User: The target is ribosome hibernation promoting factor from Gammaproteobacteria: MRIDISGHQMDVTQALRDCVNDKLGKLSKHFEQHLDARVILSVDKLDQKAEATLHTPGKTLYADAIASDMYAAIDLLIDKLDRLVLKQKEKTKDHHRGDSAARSDSFG
The starting design is an 89-residue minibinder: SLMKKKMKATAKKLEKAIAKLEKDLESKKNYEKAWKLQRKLFKMARDYDYDDEEDEKFIEGISAVLDRAIDVFLAYEKAQKALEAAAAQ

Predicted starting complex, target first:
Amino acid sequence: MRIDISGHQMDVTQALRDCVNDKLGKLSKHFEQHLDARVILSVDKLDQKAEATLHTPGKTLYADAIASDMYAAIDLLIDKLDRLVLKQKEKTKDHHRGDSAARSDSFG
Amino acid sequence: SLMKKKMKATAKKLEKAIAKLEKDLESKKNYEKAWKLQRKLFKMARDYDYDDEEDEKFIEGISAVLDRAIDVFLAYEKAQKALEAAAAQ
Repeated sequence: MRIDISGHQMDVTQALRDCVNDKLGKLSKHFEQHLDARVILSVDKLDQKAEATLHTPGKTLYADAIASDMYAAIDLLIDKLDRLVLKQKEKTKDHHRGDSAARSDSFG
Repeated sequence: SLMKKKMKATAKKLEKAIAKLEKDLESKKNYEKAWKLQRKLFKMARDYDYDDEEDEKFIEGISAVLDRAIDVFLAYEKAQKALEAAAAQ
């Protein structure tokens, strides 16, 4: 998985890079193909914001989150992306189920 | 739709802003203008719900502009670090 991380009004530390890379890497396990992600970490006064664009095989996913702590903002961001990934898998499953896989052993 | 028109207009403004920034990577003023437009377009893309192929192509175009903006922001960050290093000498 390719991840580009930009910072706005903050330095993106190695600890933050490692955190983002690890958590987004776990999301990519839902897909067979390479994923690309663009991440921006930013600070505005007290708000810590994390935003991402995640390019998946079927759809580009966008999410952001704000917290008073950057690690918390990243966790919230990942939760939102996970929900979007799950929603996309349900749509892909429905489309694919109309093909050959649905006639294997699913009762329906 | 009205939302597609707003997103297209914002994307065009962002394209112009990042092209200007790319020609002058030392300009914090140009960077902040592009940053504000990127945030505006990102929020619109985040909130845009779609399921069909026509909207897929539309969003793909919007995403390309957002991605190019981040590439230019990374170049800006590199240029700023080079200026800092030169000033320290």
Where does it sit?

Expert: Its second and third helices, and the loop between them, lie across the target's β-sheet. That surface mixes hydrophobic and aromatic side chains, such as Ile40 and Tyr62, with charged ones, such as Asp4, Arg38 and Asp64. All structures here are computed, and so is every verdict on whether a substitution helps, harms or leaves binding alone; none is measured. Each design is compared with the baseline, the best one so far.

User: What does Phe42→Ile do in the binder's second helix?

Expert: The modelled interface deteriorates sharply. Phe42 rests against the target's Glu51, Ala52, Tyr62 and Asp64, whereas the isoleucine design cannot be placed reliably. A shorter, branched side chain probably cannot cover the patch that the flat ring spans.

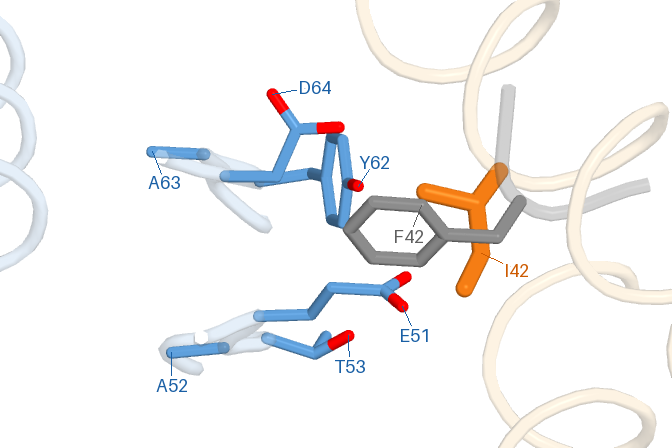
Phe42→Ile near the target's Glu51, Tyr62 and Asp64, with the old side chain gray, the new one orange and target residues blue. Throughout, dashed lines are the polar contacts of just the one model drawn; only those that persist from model to model count as bonds in the text.

User: And Glu56→Asp/Leu74→Tyr, in the third helix?

Expert: The predicted effect is strongly negative. Glu56 only grazes the target's Gly58, while Leu74 lies against its Asp4 and Ser6. With both changed, the binder's position becomes uncertain. Tyrosine may be too bulky there, but the pair does not reveal which substitution is responsible.

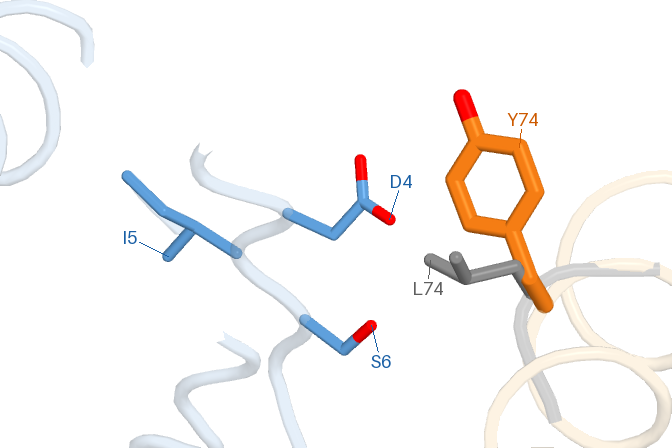
Leu74→Tyr beside the target's Asp4, Ile5 and Ser6.

User: How does Ala45→Tyr fare?

Expert: It is a much poorer predicted binder. Ala45, in the second helix, sets its methyl group against the target's Tyr62, and with tyrosine no dependable arrangement emerges. The helix likely passes too close to accommodate another ring.

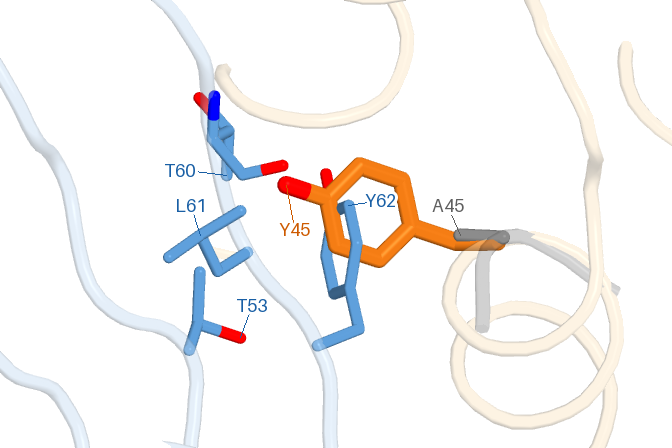
Ala45→Tyr near the target's Thr53, Thr60 and Tyr62, with the variant laid onto the earlier design's pose.

User: What about Gln38→Tyr/Tyr50→Gln?

Expert: This design underperforms badly in silico. In the second helix, Gln38 hardly reaches the target's Ile40 and Glu51; tyrosine leans on the former and hydrogen-bonds to the latter. In the loop, Gln50 keeps tyrosine's contact with target Lys59. Elsewhere, however, binder Trp35 loses target Ser42, and binder Glu77 loses Ser6. The local gains may come at the cost of the wider fit, though neither substitution can be blamed alone.

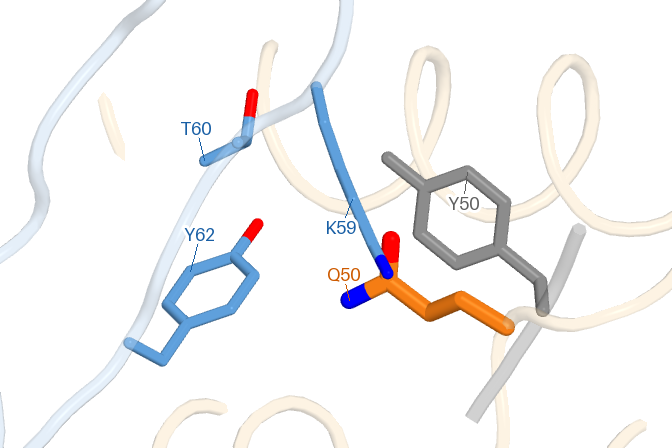
Tyr50→Gln with the target's Lys59, Thr60 and Tyr62.

User: What happens with Trp35→Gln?

Expert: The modelled interface deteriorates severely. Trp35, in the second helix, hydrogen-bonds to the target's His8 and covers His8, Ile40 and Ser42. The glutamine design has no trustworthy placement. Glutamine can also donate a hydrogen bond, so the missing ingredient is probably the broad aromatic surface.

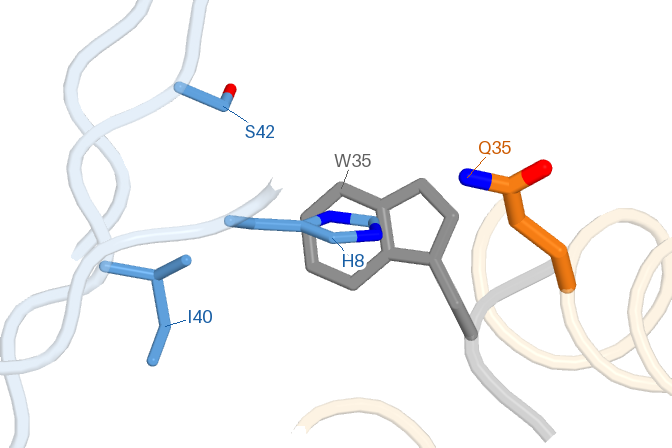
Trp35→Gln near the target's His8, Ile40 and Ser42.

User: And Phe73→Leu, in the third helix?

Expert: The predicted effect is negative. Phe73 only brushes the target's Ser6, and leucine makes no lasting contact. Binder Glu77 gains a hydrogen bond to His8, but Leu74 leaves the target's Asp4 and Ser6, and Trp35 leaves Ser42. The ring may matter mainly by keeping its neighbours in position.

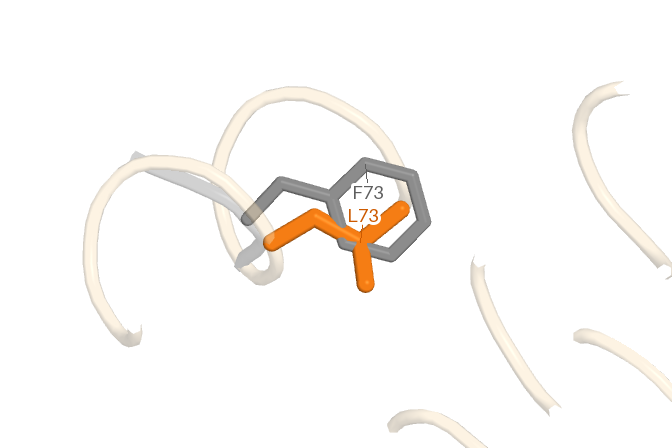
Phe73→Leu, with the old binder laid onto the new pose and no target residue close enough to be drawn.

User: How about Phe73→Val?

Expert: That gives a far poorer predicted binder. Valine just skims the target's His8. New contacts appear, from binder Tyr31 to Gln9, Tyr50 to the Thr60 backbone and Glu56 to Gly58, but Trp35 loses its hydrogen bond to His8 and its hold on Ile40 and Ser42. Both smaller residues at 73 disturb Trp35, which suggests a supporting role for the phenylalanine.

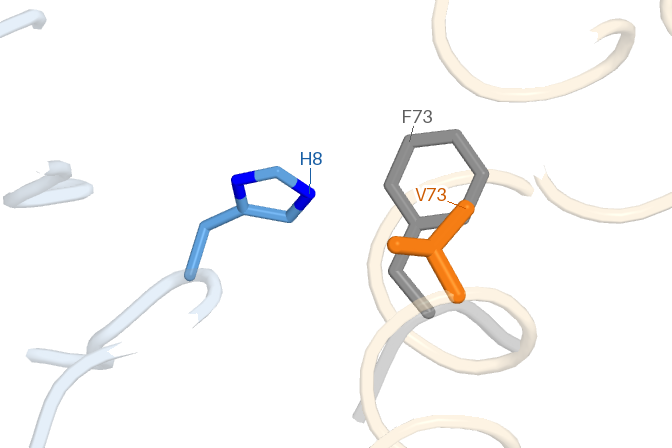
Phe73→Val with the target's His8.

User: What does Glu77→Ser do?

Expert: It underperforms by a wide margin in silico. From the third helix, Glu77 lies along the target's Ser6 and hydrogen-bonds to it and to the Gly7 backbone. Serine keeps no steady contact, and binder Leu74 also comes away from Asp4 and Ser6. Serine is presumably too short to fasten this end of the helix to the strand.

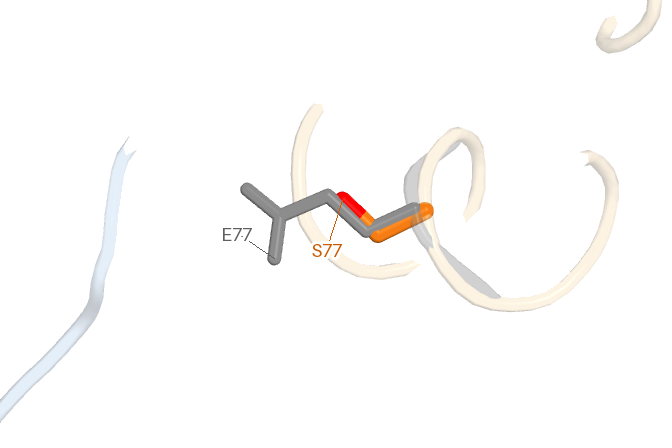
Glu77→Ser, with the old binder laid onto the new pose and no target residue near enough to be drawn.

User: And Ile70→Phe?

Expert: The modelled interface improves. Ile70, midway along the third helix, touches the target's Arg38 and Ile40. Phenylalanine keeps both and extends to Asp4, Ile5, Ser6 and Val39, so the ring seems to fill spare room across neighbouring strands. Binder Leu74 gives up its contact with Asp4, and binder Asp71 no longer sits close to that like charge, which may help too. This design becomes the baseline.

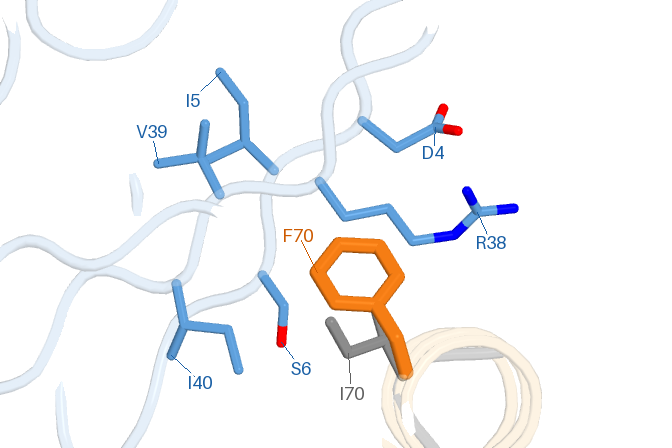
Ile70→Phe among the target's Asp4, Ser6, Arg38 and Ile40.

User: What about Trp35→Phe/Ile59→Met?

Expert: The pair outperforms the baseline in silico. Phe35 still covers the target's His8 and Ile40, though it lacks tryptophan's hydrogen bond and Ser42 contact. In the third helix, Ile59 scarcely meets target Tyr62, whereas the longer, flexible methionine settles against it. Binder Glu32 also gains contact with His8. The credit cannot be divided, but a ring at 35 appears to suffice without the hydrogen bond. Both substitutions join Phe70 in the baseline.

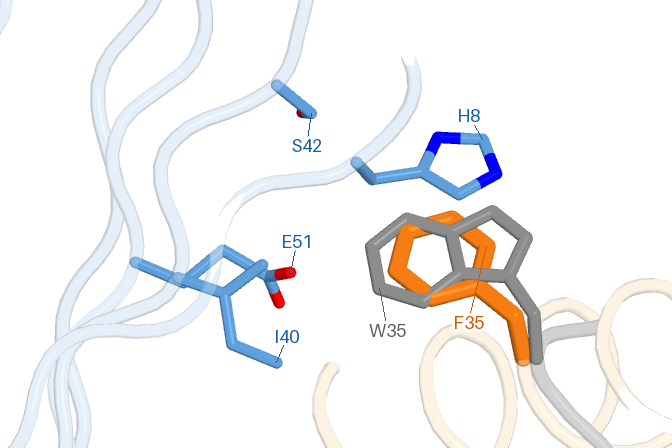
Trp35→Phe with the target's His8, Ile40, Ser42 and Glu51.

User: How does Asp67→Ala fare?

Expert: The predicted effect is about neutral. Asp67, in the third helix, forms a salt bridge with the target's Arg38 and a hydrogen bond with His55. Alanine loses both but still touches Arg38. Meanwhile, binder Ser63 gains a hydrogen bond to Thr60, and the Tyr50 backbone one to Lys59. These may compensate, or the aspartate's bonds may add little once the cost of shedding water is paid. The baseline keeps Asp67.

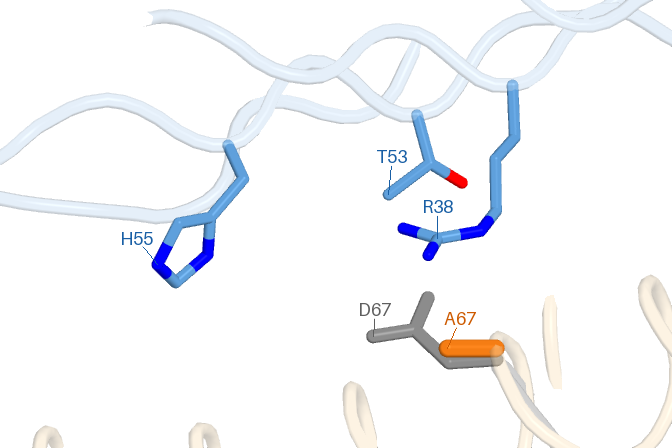
Asp67→Ala near the target's Arg38, Thr53 and His55.

User: And Asp67→Tyr?

Expert: This is a poorer predicted binder. Tyrosine lies against the target's Arg38, Thr53 and His55 and hydrogen-bonds to the Asp36 backbone, while binder Asp71 takes up a salt bridge with Arg38. The contacts do not explain the decline. Since alanine is tolerated, the ring's bulk is a likelier cause than the lost charge.

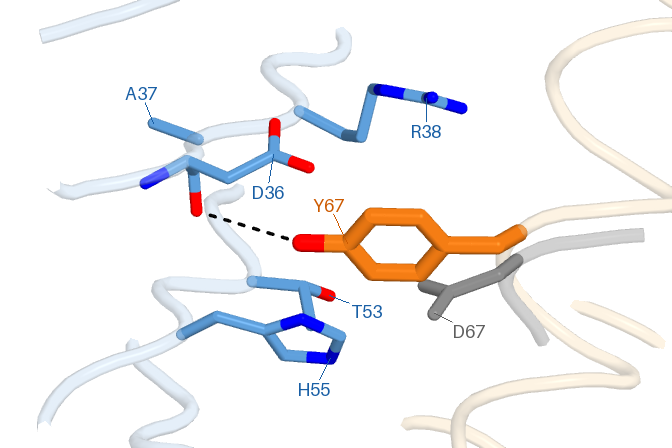
Asp67→Tyr with the target's Asp36, Arg38, Thr53 and His55.

User: What happens with Leu74→Ile?

Expert: The modelled interface holds roughly level. Either side chain rests on the target's Ser6, and in this design binder Asp71 pairs with Arg38, to no evident benefit. The position seems to accept either shape of a medium-sized aliphatic residue. Leu74 stays in the baseline.

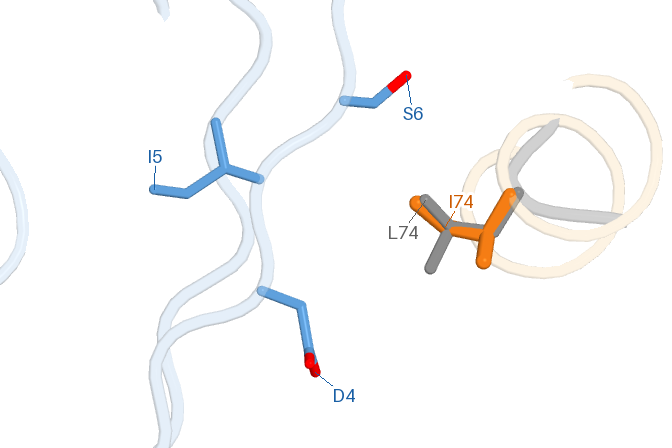
Leu74→Ile beside the target's Asp4, Ile5 and Ser6.

User: What about Phe35→Trp/Asp71→Glu?

Expert: The design underperforms in silico. Tryptophan regains its hydrogen bond to the target's His8 and its contact with Ser42. In the third helix, Asp71 is only just in reach of target Arg38, while the longer glutamate comes close to the negatively charged Asp4. Binder Phe70 also loses Val39. Charge repulsion is a plausible cause, but the return to tryptophan could contribute.

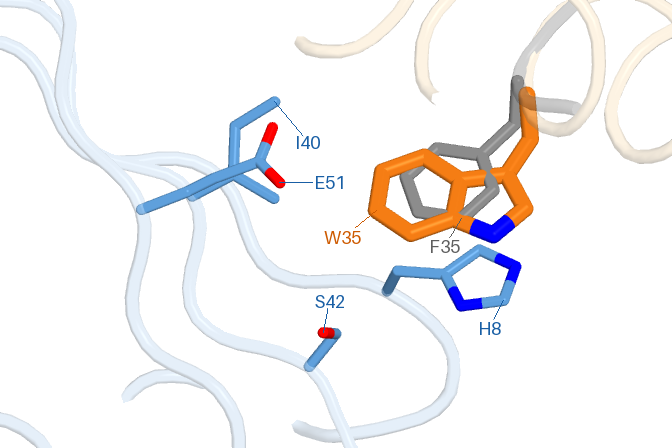
Phe35→Trp near the target's His8, Ile40, Ser42 and Glu51.

User: And Tyr50→Glu/Ser63→Ala?

Expert: Predicted binding is essentially unchanged. The loop's Tyr50 leans on the target's Lys59, whereas glutamate only fleetingly meets Lys59 and Lys91, despite their opposite charge. In the third helix, Ser63 has faint contact with target His55, Thr60 and Tyr62, and alanine sits more firmly on Thr60. A small loss and gain may cancel, or neither may matter much. The baseline stands.

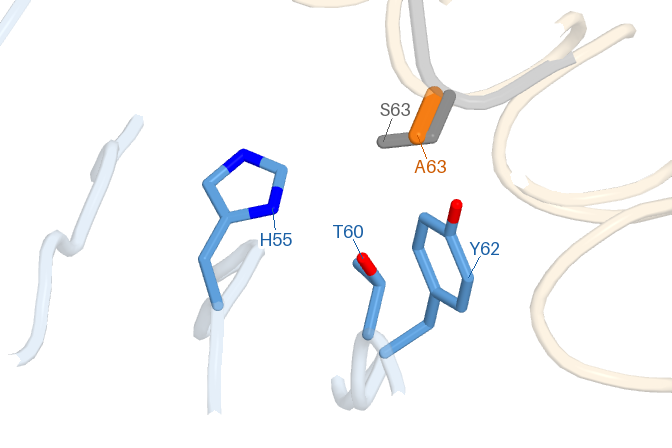
Ser63→Ala with the target's His55, Thr60 and Tyr62.

User: What does Arg46→Phe do?

Expert: The modelled interface deteriorates greatly. Arg46, in the second helix, lies along the target's Tyr62 and forms a salt bridge with Asp64. Phenylalanine touches Tyr62 and Ala63 but loses Asp64 altogether. Arginine probably suits the spot because it offers both a surface for the ring and a charge for the carboxylate.

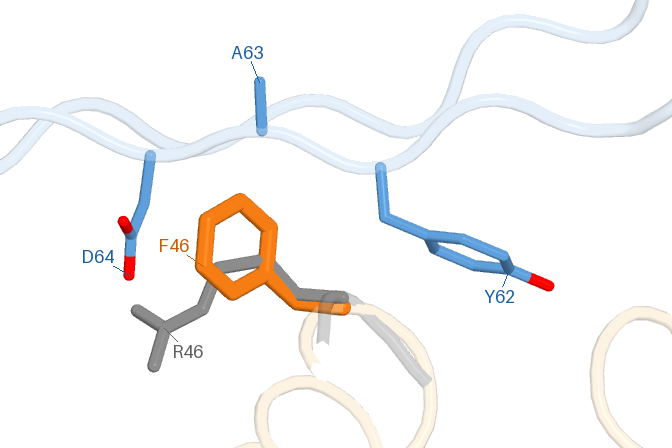
Arg46→Phe near the target's Tyr62, Ala63 and Asp64.

User: Which design comes out best overall?

Expert: The one carrying Trp35→Phe/Ile59→Met/Ile70→Phe. It is a far better predicted binder than the start, and its interface is modelled with confidence.

Its sequence is: SLMKKKMKATAKKLEKAIAKLEKDLESKKNYEKAFKLQRKLFKMARDYDYDDEEDEKFMEGISAVLDRAFDVFLAYEKAQKALEAAAAQ

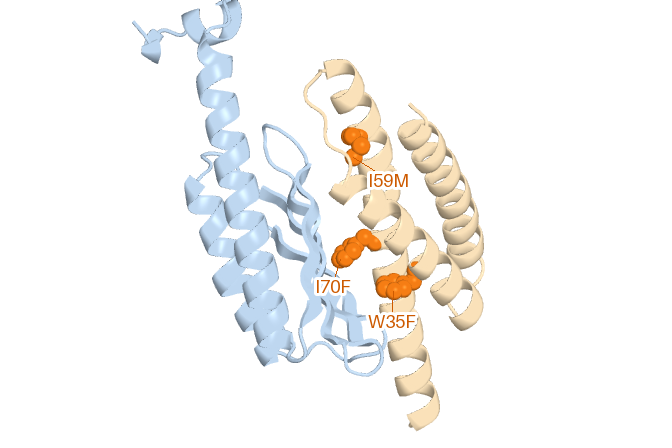
The whole final complex, with the target pale blue, the binder pale orange and the side chains that differ from the start as orange spheres.

User: So what does this target want from a binder?

Expert: The predictions favor aromatic rings at particular places on its sheet: binder Phe42 over the target's Glu51 to Asp64 patch, Phe70 across the strands bearing Ser6 and Ile40, and a ring at 35 against His8 and Ile40. Around target Tyr62, they favor a small residue at binder position 45 and arginine at 46, which also pairs with Asp64. Methionine at 59 fits there too, although its benefit is seen only together with Phe35. Along the target's first strand, they favor Glu77 for hydrogen bonds to Ser6 and Gly7, with Phe73 as apparent support.

There is more freedom at binder positions 67, which takes aspartate or alanine, and 74, which takes leucine or isoleucine. Glu50 and Ala63 are tolerated together.

The predictions argue against tyrosine at 45 or 67, glutamine at 35, phenylalanine at 46, and shrinking 42, 73 or 77. Tyrosine at 38 or 74 and glutamate at 71 are suspect, though each appears only in a pair. Added contacts alone are a poor guide: the designs favored here extend their cover of the sheet while keeping the main anchors in place.